Substitutions in an antibody Fv against a phage head-tail adaptor

The target was a phage head-tail adaptor: MTYDNELVLIAQEFVEDEIGNQIPIETRKTVLCNVKSVGRNEFYSAATSGLRPSVVFVVHRYEYSGESEVEFEGIRYRVIRTYAVDFEEVELTCERVLAYG

The starting antibody Fv, numbered sequentially along each chain, was: VH: QLQLQESGPGLVKPSETLTLTCTVSGGSIDFDNQRWVWIRQPPGKGLEWIGHILAIILTNYNPSLKSRVTVSVDTSKNQFSLKLNSVAATDTALYYCARALNTGGSSALDIWGQGTLVTVSS VL: QSALTQPASVSGSPGQSITISCTGTSSDDRGLKSLSWYQQHPGKAPELMIYKVSKRPSGVSDRFSGSKSGNTASLTISGLQAEDEADYYCSSKLSNGQVVFGGGTKLTVL

This is the structural model for those sequences.
Amino acid sequence: MTYDNELVLIAQEFVEDEIGNQIPIETRKTVLCNVKSVGRNEFYSAATSGLRPSVVFVVHRYEYSGESEVEFEGIRYRVIRTYAVDFEEVELTCERVLAYG
Amino acid sequence: QLQLQESGPGLVKPSETLTLTCTVSGGSIDFDNQRWVWIRQPPGKGLEWIGHILAIILTNYNPSLKSRVTVSVDTSKNQFSLKLNSVAATDTALYYCARALNTGGSSALDIWGQGTLVTVSS
Amino acid sequence: QSALTQPASVSGSPGQSITISCTGTSSDDRGLKSLSWYQQHPGKAPELMIYKVSKRPSGVSDRFSGSKSGNTASLTISGLQAEDEADYYCSSKLSNGQVVFGGGTKLTVL
Repeated sequence: MTYDNELVLIAQEFVEDEIGNQIPIETRKTVLCNVKSVGRNEFYSAATSGLRPSVVFVVHRYEYSGESEVEFEGIRYRVIRTYAVDFEEVELTCERVLAYG
Repeated sequence: QLQLQESGPGLVKPSETLTLTCTVSGGSIDFDNQRWVWIRQPPGKGLEWIGHILAIILTNYNPSLKSRVTVSVDTSKNQFSLKLNSVAATDTALYYCARALNTGGSSALDIWGQGTLVTVSS
Repeated sequence: QSALTQPASVSGSPGQSITISCTGTSSDDRGLKSLSWYQQHPGKAPELMIYKVSKRPSGVSDRFSGSKSGNTASLTISGLQAEDEADYYCSSKLSNGQVVFGGGTKLTVL
């Protein structure tokens, strides 16, 4: 297994301004990943029902801090499920974030 | 060992759809971290990336072609395909399929097909 | 014009070293990290010579080396031989995952 792609882990944090207001900031951390699709059965079930298939990003466990969104090649995804394979790897099952309000 | 071979028509009429297929042998197209790529080269000119598919679901395309191009995979036939709509004379080129190197953190193309010439002419 | 600029041609004599440049923009730092070089002889498919700026795939002569300084990558061919006469292309992956090729450089061995 080769970690040959870059993935940006995205977290929202808050900092305090000079009068005590909580100001949201976005932190970004670039890590290496492997890219997988979901299993064949899950892939075809999503396509048949008109839903977009999930994508899986595999990262080193120590690099993942529970971030809820990621960016891959300029596209934003929401992490919908995590699975720690063992002490070394975590699988992030993601769906693309749509721009609709 | 791993080999790629392009197939498809050598002649396509303007405004029609070009469909090319790349057959993979000596290895499998699967759900793993694999990037399968289409490139073209107009006669006497340089190489142009058309697009690719990663992990059978993530496509990315040259912005100048994005409105007309689709790349897809058929895992049962161990093939991936290029569909280019509404062709014009400027789409005349030698078309290559290729595989990106799965290691080293790059999209380097270590295996290429031999190429297939497509001429767009009346 | 392409995002990667190469000279149209370079030439050298047998035994010399020559360098082919490939210049991008500084905003493409990620792209240059993935920069690769391809050799293409007439009538043949391109062949990968260098990837990730400076790494050689198995089977490629150590006469070929790659480097980068700022937004310019370089392919250096030492001990130039007649069979090195070919077209050379650089290629890079942009931050959005899109791939670009340089316009190509024709190397003539005199």

Every structure and binding outcome described here came from computation, and none was measured.

In round 1, heavy Thr103→Val in CDR-H3 rendered the binder less potent in predicted binding. Threonine had rested against target Thr2, whereas valine, with a methyl in place of the hydroxyl, only grazed target Asp4. Neighbouring residues gained hydrogen bonds to target Asp4 and Asn5, but heavy Phe31 lost its packing against target Ser37 and Arg40. Even a swap of similar size apparently disturbed another loop. The starting design was kept.

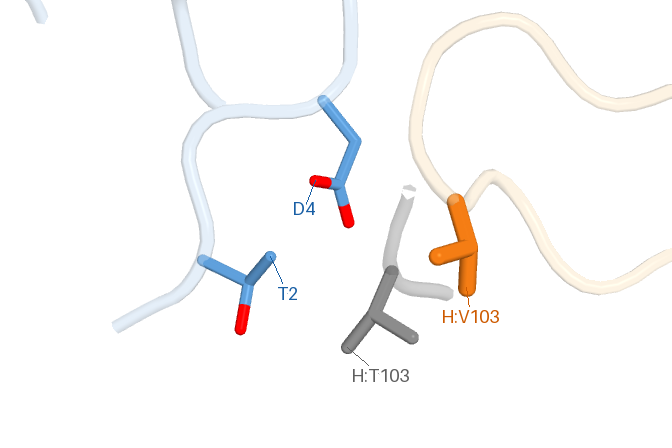
Heavy Thr103→Val near target Thr2 and Asp4, with the old side chain in gray, the new one in orange and target residues in blue. Each close-up shows one of several predicted models, with close polar atoms joined by dashes; the text counts only contacts that most of the models share.

In round 2, the heavy Ala100→Ser variant showed poorer predicted binding and was dropped. This CDR-H3 alanine had no stable contact with the target, and the serine variant could not be placed reliably. The contacts did not explain the loss, though an added hydroxyl may have unsettled the base of the loop.

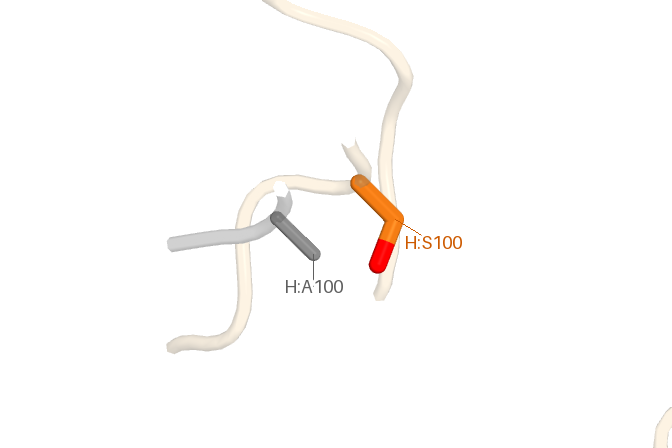
Heavy Ala100→Ser, with no target residue near enough to draw.

In round 3, heavy Thr103→Val with heavy Gly104→Arg greatly weakened modelled binding. Thr103 had lain against target Thr2, while Gly104 had no lasting contact. With both replaced, the binding arrangement became uncertain. The result was worse than for valine alone, suggesting that a bulky residue in place of the flexible glycine added to the harm in this setting. Neither substitution was kept.

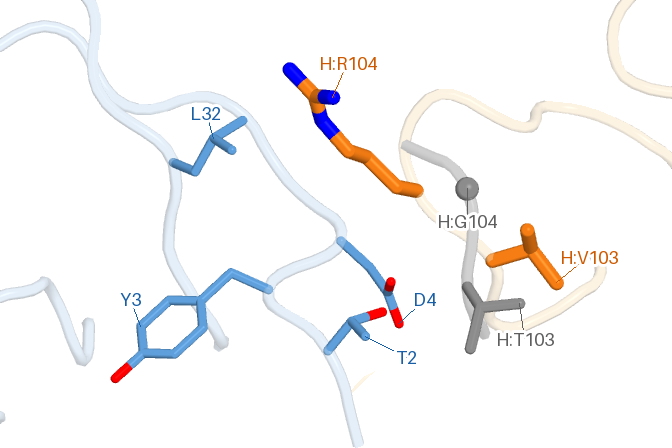
Heavy Thr103→Val and Gly104→Arg beside target Thr2, Tyr3, Asp4 and Leu32.

Round 4 tested heavy Phe31→Glu in CDR-H1. All told, this variant was predicted to bind the target more strongly. Phenylalanine had packed against target Ser37 and Arg40, while glutamate only brushed Ser37. Its neighbours, however, gained hydrogen bonds, heavy Asp30 to target Ser37 and heavy Asp32 to that residue's backbone. Heavy Ala55 also traded target Lys36 for Ser37. Removing the ring may have let the loop settle into a better polar fit. This became the best design so far.

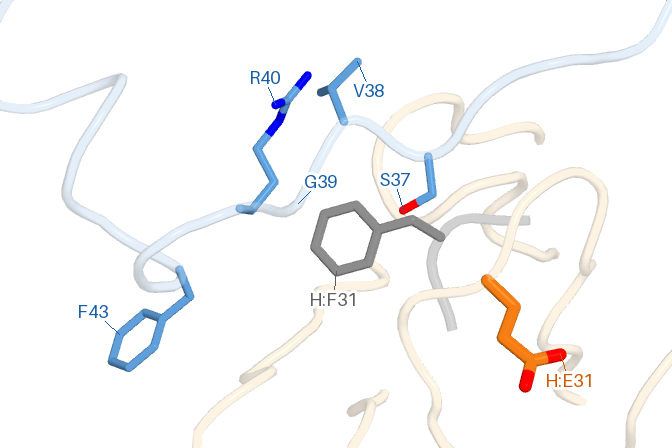
Heavy Phe31→Glu with target Ser37, Val38, Gly39, Arg40 and Phe43.

In round 5, heavy Asp32→Asn with heavy Asn102→Phe rendered the binder far less potent in the predictions. Asp32 had lain against target Lys36 and hydrogen-bonded to the backbone of target Ser37, while Asn102 had skimmed target Asp4. No dependable complex emerged for the variant, which was discarded. Losing a negative charge beside lysine or crowding CDR-H3 with a ring could each have been responsible.

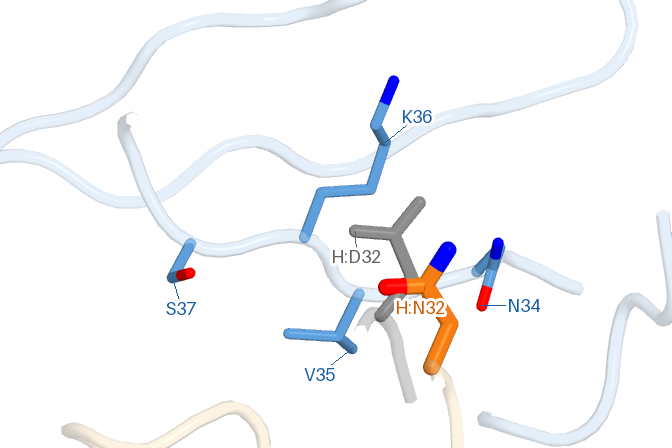
Heavy Asp32→Asn beside target Asn34, Val35, Lys36 and Ser37.

In round 6, the variant with heavy Asp30→Asn and heavy Asp32→Ser showed much poorer computed binding. Both aspartates had hydrogen-bonded to target Ser37, and without them the binder's position was uncertain. Asparagine and serine can also form hydrogen bonds, so charge or precise geometry probably mattered at one or both sites. The aspartates stayed.

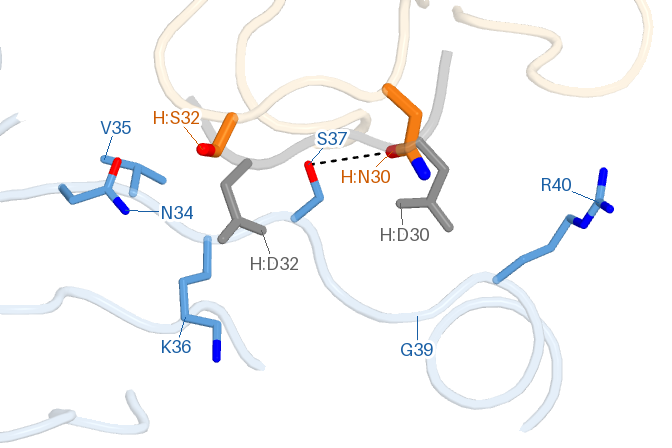
Heavy Asp30→Asn and Asp32→Ser near target Asn34, Lys36, Ser37 and Arg40.

In round 7, heavy Gln34→Ile with heavy Asn102→Ser improved predicted binding. Neither residue at heavy position 34 made a steady target contact, and serine at 102 grazed target Asp4 just as asparagine had. The contacts therefore left the gain unexplained. Better support for the loops was one possibility, but neither substitution could be credited alone. Both were carried forward alongside heavy Glu31.

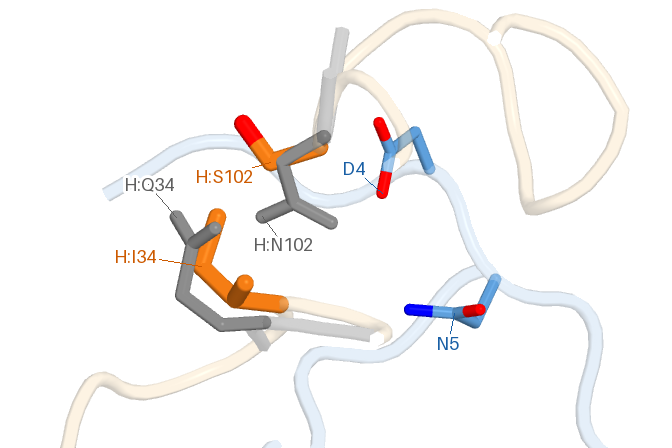
Heavy Gln34→Ile and Asn102→Ser with target Asp4 and Asn5.

Round 8 tested heavy Ala108→Phe in CDR-H3. Overall, the variant was expected to bind the target more strongly. Neither side chain engaged the target steadily, but heavy Ser102 gained a hydrogen bond to the backbone of target Asp4, and heavy Gly105 formed a backbone-to-backbone bond with the same residue. The larger ring may have braced the loop in a shape suited to this target strand. Phe108 joined the best design so far.

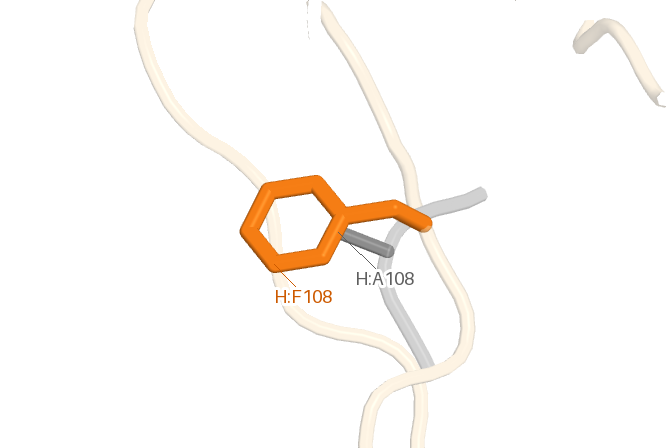
Heavy Ala108→Phe, with no target residue within drawing distance.

In round 9, heavy Gly104→Arg left the binder about equally potent in modelled binding. Glycine had lightly touched target Asp4, Glu6 and Leu32. Arginine bonded through its backbone to the backbone of target Asp4, while heavy Ser102 lost its bond there, so the changes plausibly cancelled. Arginine was thus tolerated in this later design, which lacked the valine of round 3, but glycine was retained.

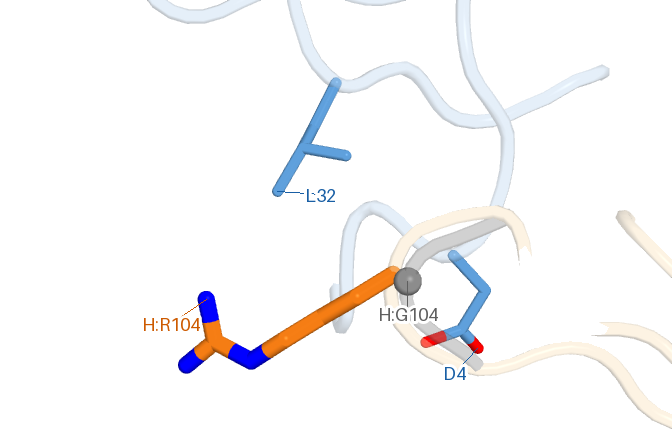
Heavy Gly104→Arg beside target Asp4 and Leu32.

In round 10, the variant with heavy Glu31→Phe and light Lys33→Glu showed poorer predicted binding and was set aside. Heavy position 31 only brushed target Ser37 either way. Light Lys33 in CDR-L1, initially paired with target Glu6, no longer had a stable contact, and glutamate made none. Heavy Ser102 lost its bond to target Asp4, although CDR-H1 gained bonds to target Asn34 and Thr2. Reversing round 4 was a likely cost, and an acid near target Glu6 may have been another.

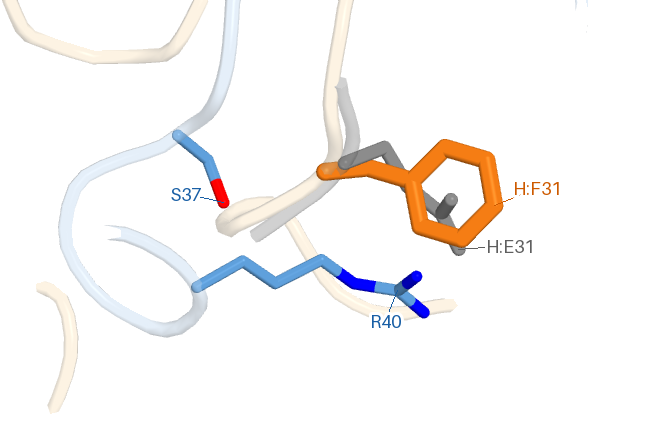
Heavy Glu31→Phe with target Ser37 and Arg40.

In round 11, heavy Asn33→Tyr with light Lys93→Asn sharply weakened computed binding. Heavy Asn33 had nestled against target Asp4 and Asn34, hydrogen-bonding to target Asn5, Asn34 and the Val35 backbone. Light Lys93 in CDR-L3 had formed a salt bridge with target Glu73. The variant found no convincing position and was dropped. Tyrosine probably fitted poorly where a small amide had sat, and neutral asparagine could not replace the charge pair, but their effects were not separated.

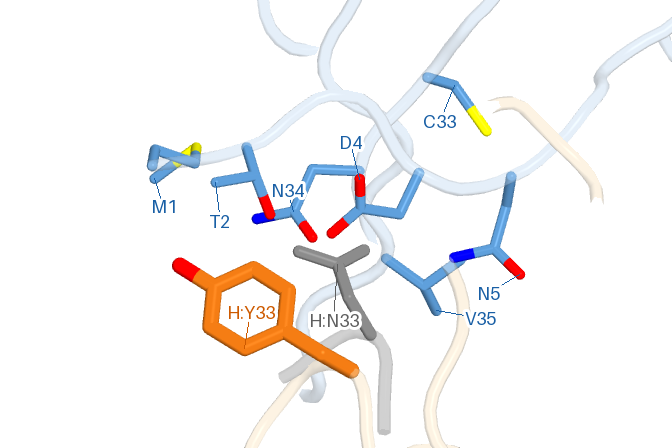
Heavy Asn33→Tyr among target residues including Asp4, Asn5, Asn34 and Val35.

Round 12 tested heavy Ile57→Val in CDR-H2. All told, the variant was predicted to bind about as before. Isoleucine had contacted target Val38 and Pro53, while the shorter valine reached only Val38. Heavy Gly105 also lost its backbone bond to target Asp4. A smaller hydrophobic side chain seemed sufficient here, but it offered no advantage, and isoleucine stayed.

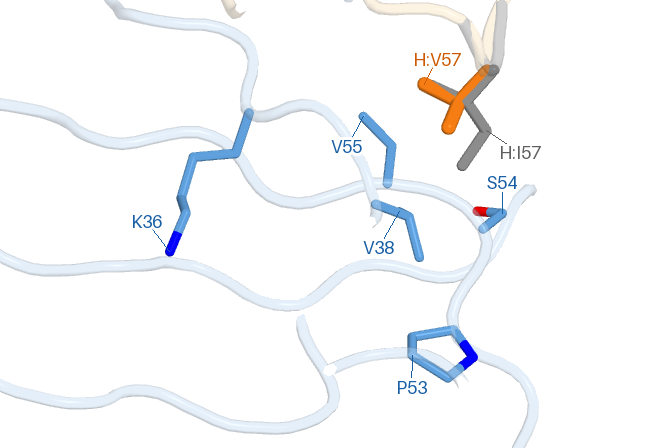
Heavy Ile57→Val near target Lys36, Val38, Pro53, Ser54 and Val55.

In round 13, heavy Thr103→Arg rendered the binder neither clearly more nor less potent in the predictions. Threonine had by now only glancing contact with target Met1 and Asp4, whereas arginine formed a salt bridge with Asp4. CDR-H1 gained bonds to target Asn34 and Thr2, but heavy Ser102 lost its bond to the target Asp4 backbone. That loss, or the cost of stripping water from charged groups, may have offset the gains. Threonine was kept.

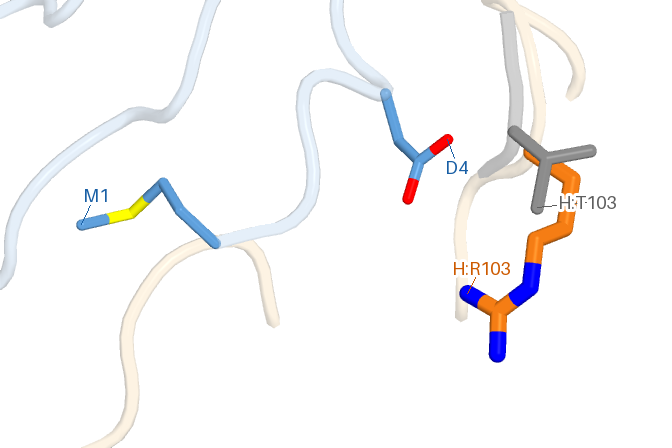
Heavy Thr103→Arg beside target Met1 and Asp4.

In round 14, the heavy Asn60→Phe variant showed essentially unchanged modelled binding. This CDR-H2 asparagine had scarcely reached target Glu73, while phenylalanine lay against target Phe72 and Glu73. Light Lys93 also gained packing against that glutamate, and heavy Asp32 a bond to target Ser37. The added contacts brought no evident benefit, perhaps because covering a charged group with a nonpolar ring has a price. The substitution was not adopted.

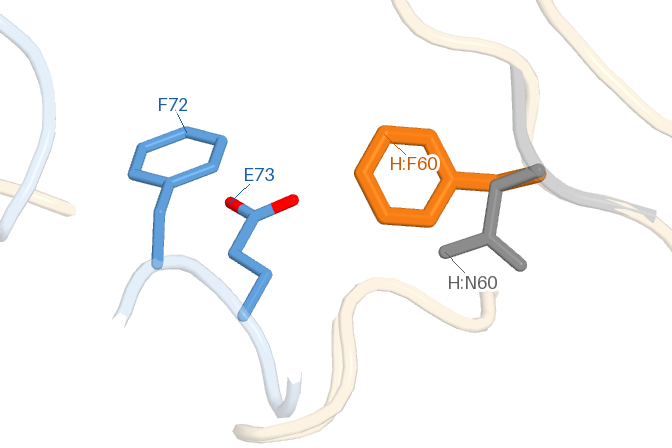
Heavy Asn60→Phe with target Phe72 and Glu73.

In round 15, heavy Glu31→Tyr with light Lys33→Glu weakened predicted binding. Tyrosine, like glutamate, merely grazed target Ser37, and light position 33 remained without a steady partner. As in round 10, heavy Asp32 gained a bond to target Asn34 while heavy Ser102 lost its bond to target Asp4. Because both rounds included the same light substitution, they could not establish that the aromatic ring was responsible. Neither change was kept.

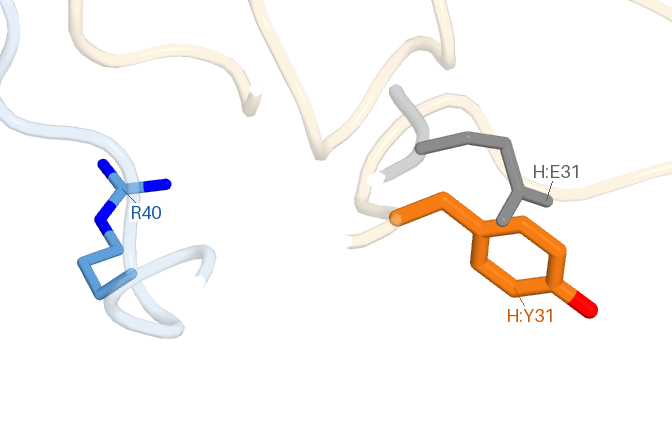
Heavy Glu31→Tyr beside target Arg40.

Round 16 combined heavy Asp32→Trp and heavy Asn33→Arg. Taken together, they were predicted to make binding far weaker. Tryptophan lay against target Met1 and Asn34 instead of Lys36 and Ser37, and arginine replaced asparagine's hydrogen-bond network with a faint touch on target Asp4. Heavy Asp30 and Ser102 lost their bonds too. This stretch of CDR-H1 seemed to need compact polar residues, and the pair was rejected.

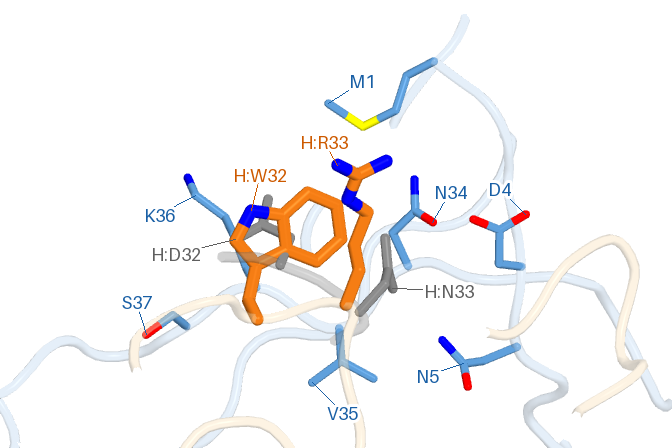
Heavy Asp32→Trp and Asn33→Arg with target Met1, Asp4, Asn5 and Asn34 through Ser37.

In round 17, heavy Ala55→Tyr in CDR-H2 rendered the binder far less potent in computed binding. Alanine had fitted against target Val35 and Ser37. Tyrosine kept the Val35 contact and bonded to its backbone, while heavy His52 and Asn60 gained bonds to target Glu73. However, heavy Asp30 and Asp32 lost their bonds to target Ser37, and Asp32 its contact with target Lys36. The large ring probably displaced CDR-H1, costing more than the new bonds repaid. Alanine stayed.

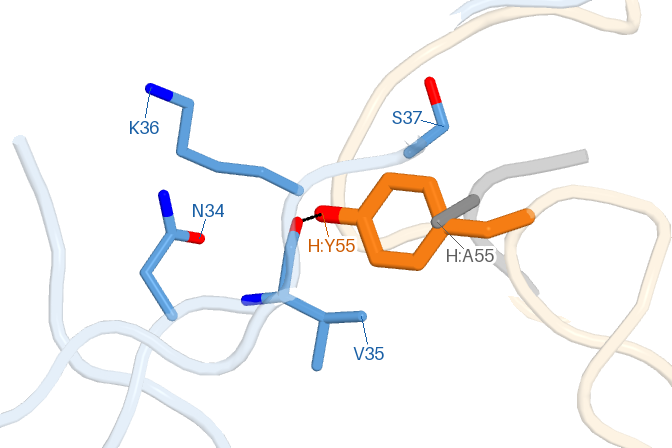
Heavy Ala55→Tyr beside target Asn34, Val35, Lys36 and Ser37.

The best design overall came from round 8 and carried heavy Phe31→Glu, Gln34→Ile, Asn102→Ser and Ala108→Phe. It was predicted to bind far better than the starting Fv, and its interface was modelled with confidence.

Its sequence was: VH: QLQLQESGPGLVKPSETLTLTCTVSGGSIDEDNIRWVWIRQPPGKGLEWIGHILAIILTNYNPSLKSRVTVSVDTSKNQFSLKLNSVAATDTALYYCARALSTGGSSFLDIWGQGTLVTVSS VL: QSALTQPASVSGSPGQSITISCTGTSSDDRGLKSLSWYQQHPGKAPELMIYKVSKRPSGVSDRFSGSKSGNTASLTISGLQAEDEADYYCSSKLSNGQVVFGGGTKLTVL

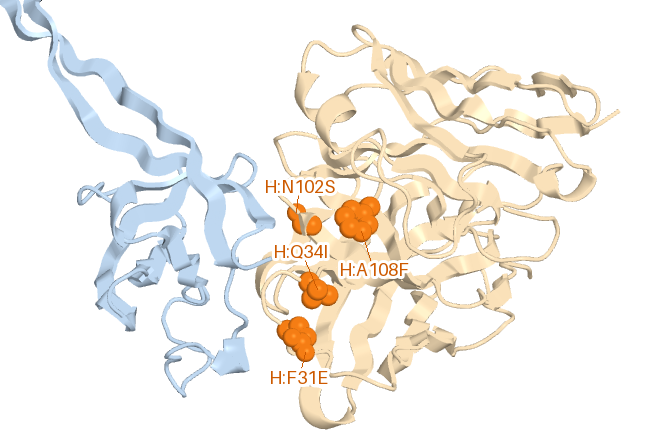
The whole final complex, with the target in pale blue, the binder in pale orange and side chains that differ from the start as orange spheres.

Against this target, the predictions favored a compact, polar CDR-H1. Heavy Asp30 and Asp32 supplied short acidic side chains beside target Lys36 and Ser37, and heavy Asn33 supplied a small amide among target Asn5, Asn34 and Val35. Positive side chains met the target's glutamates, with heavy Arg35 and light Lys93 at Glu73 and light Arg30 at Glu6.

In CDR-H2, the favored design offered a hydrophobic surface. Heavy Leu54, Ile56, Ile57 and Leu58 covered target Val35, Val38, Pro53, Val55 and Phe72, with valine tolerated at heavy 57 and small alanine much preferred to tyrosine at heavy 55. In CDR-H3, heavy Ser102 and Gly105 held the backbone of target Asp4. The predictions also favored residues with little or no direct contact, possibly for shaping the loops: heavy Glu31, heavy Phe108, and heavy Ile34 together with Ser102.

They disfavored phenylalanine at heavy 31, serine at heavy 100, valine at heavy 103, and every combination tried that replaced heavy Asp30, Asp32 or Asn33. An extra salt bridge or aromatic contact did not by itself raise predicted affinity, and new contacts were a poor trade when they came at the expense of the CDR-H1 hydrogen bonds.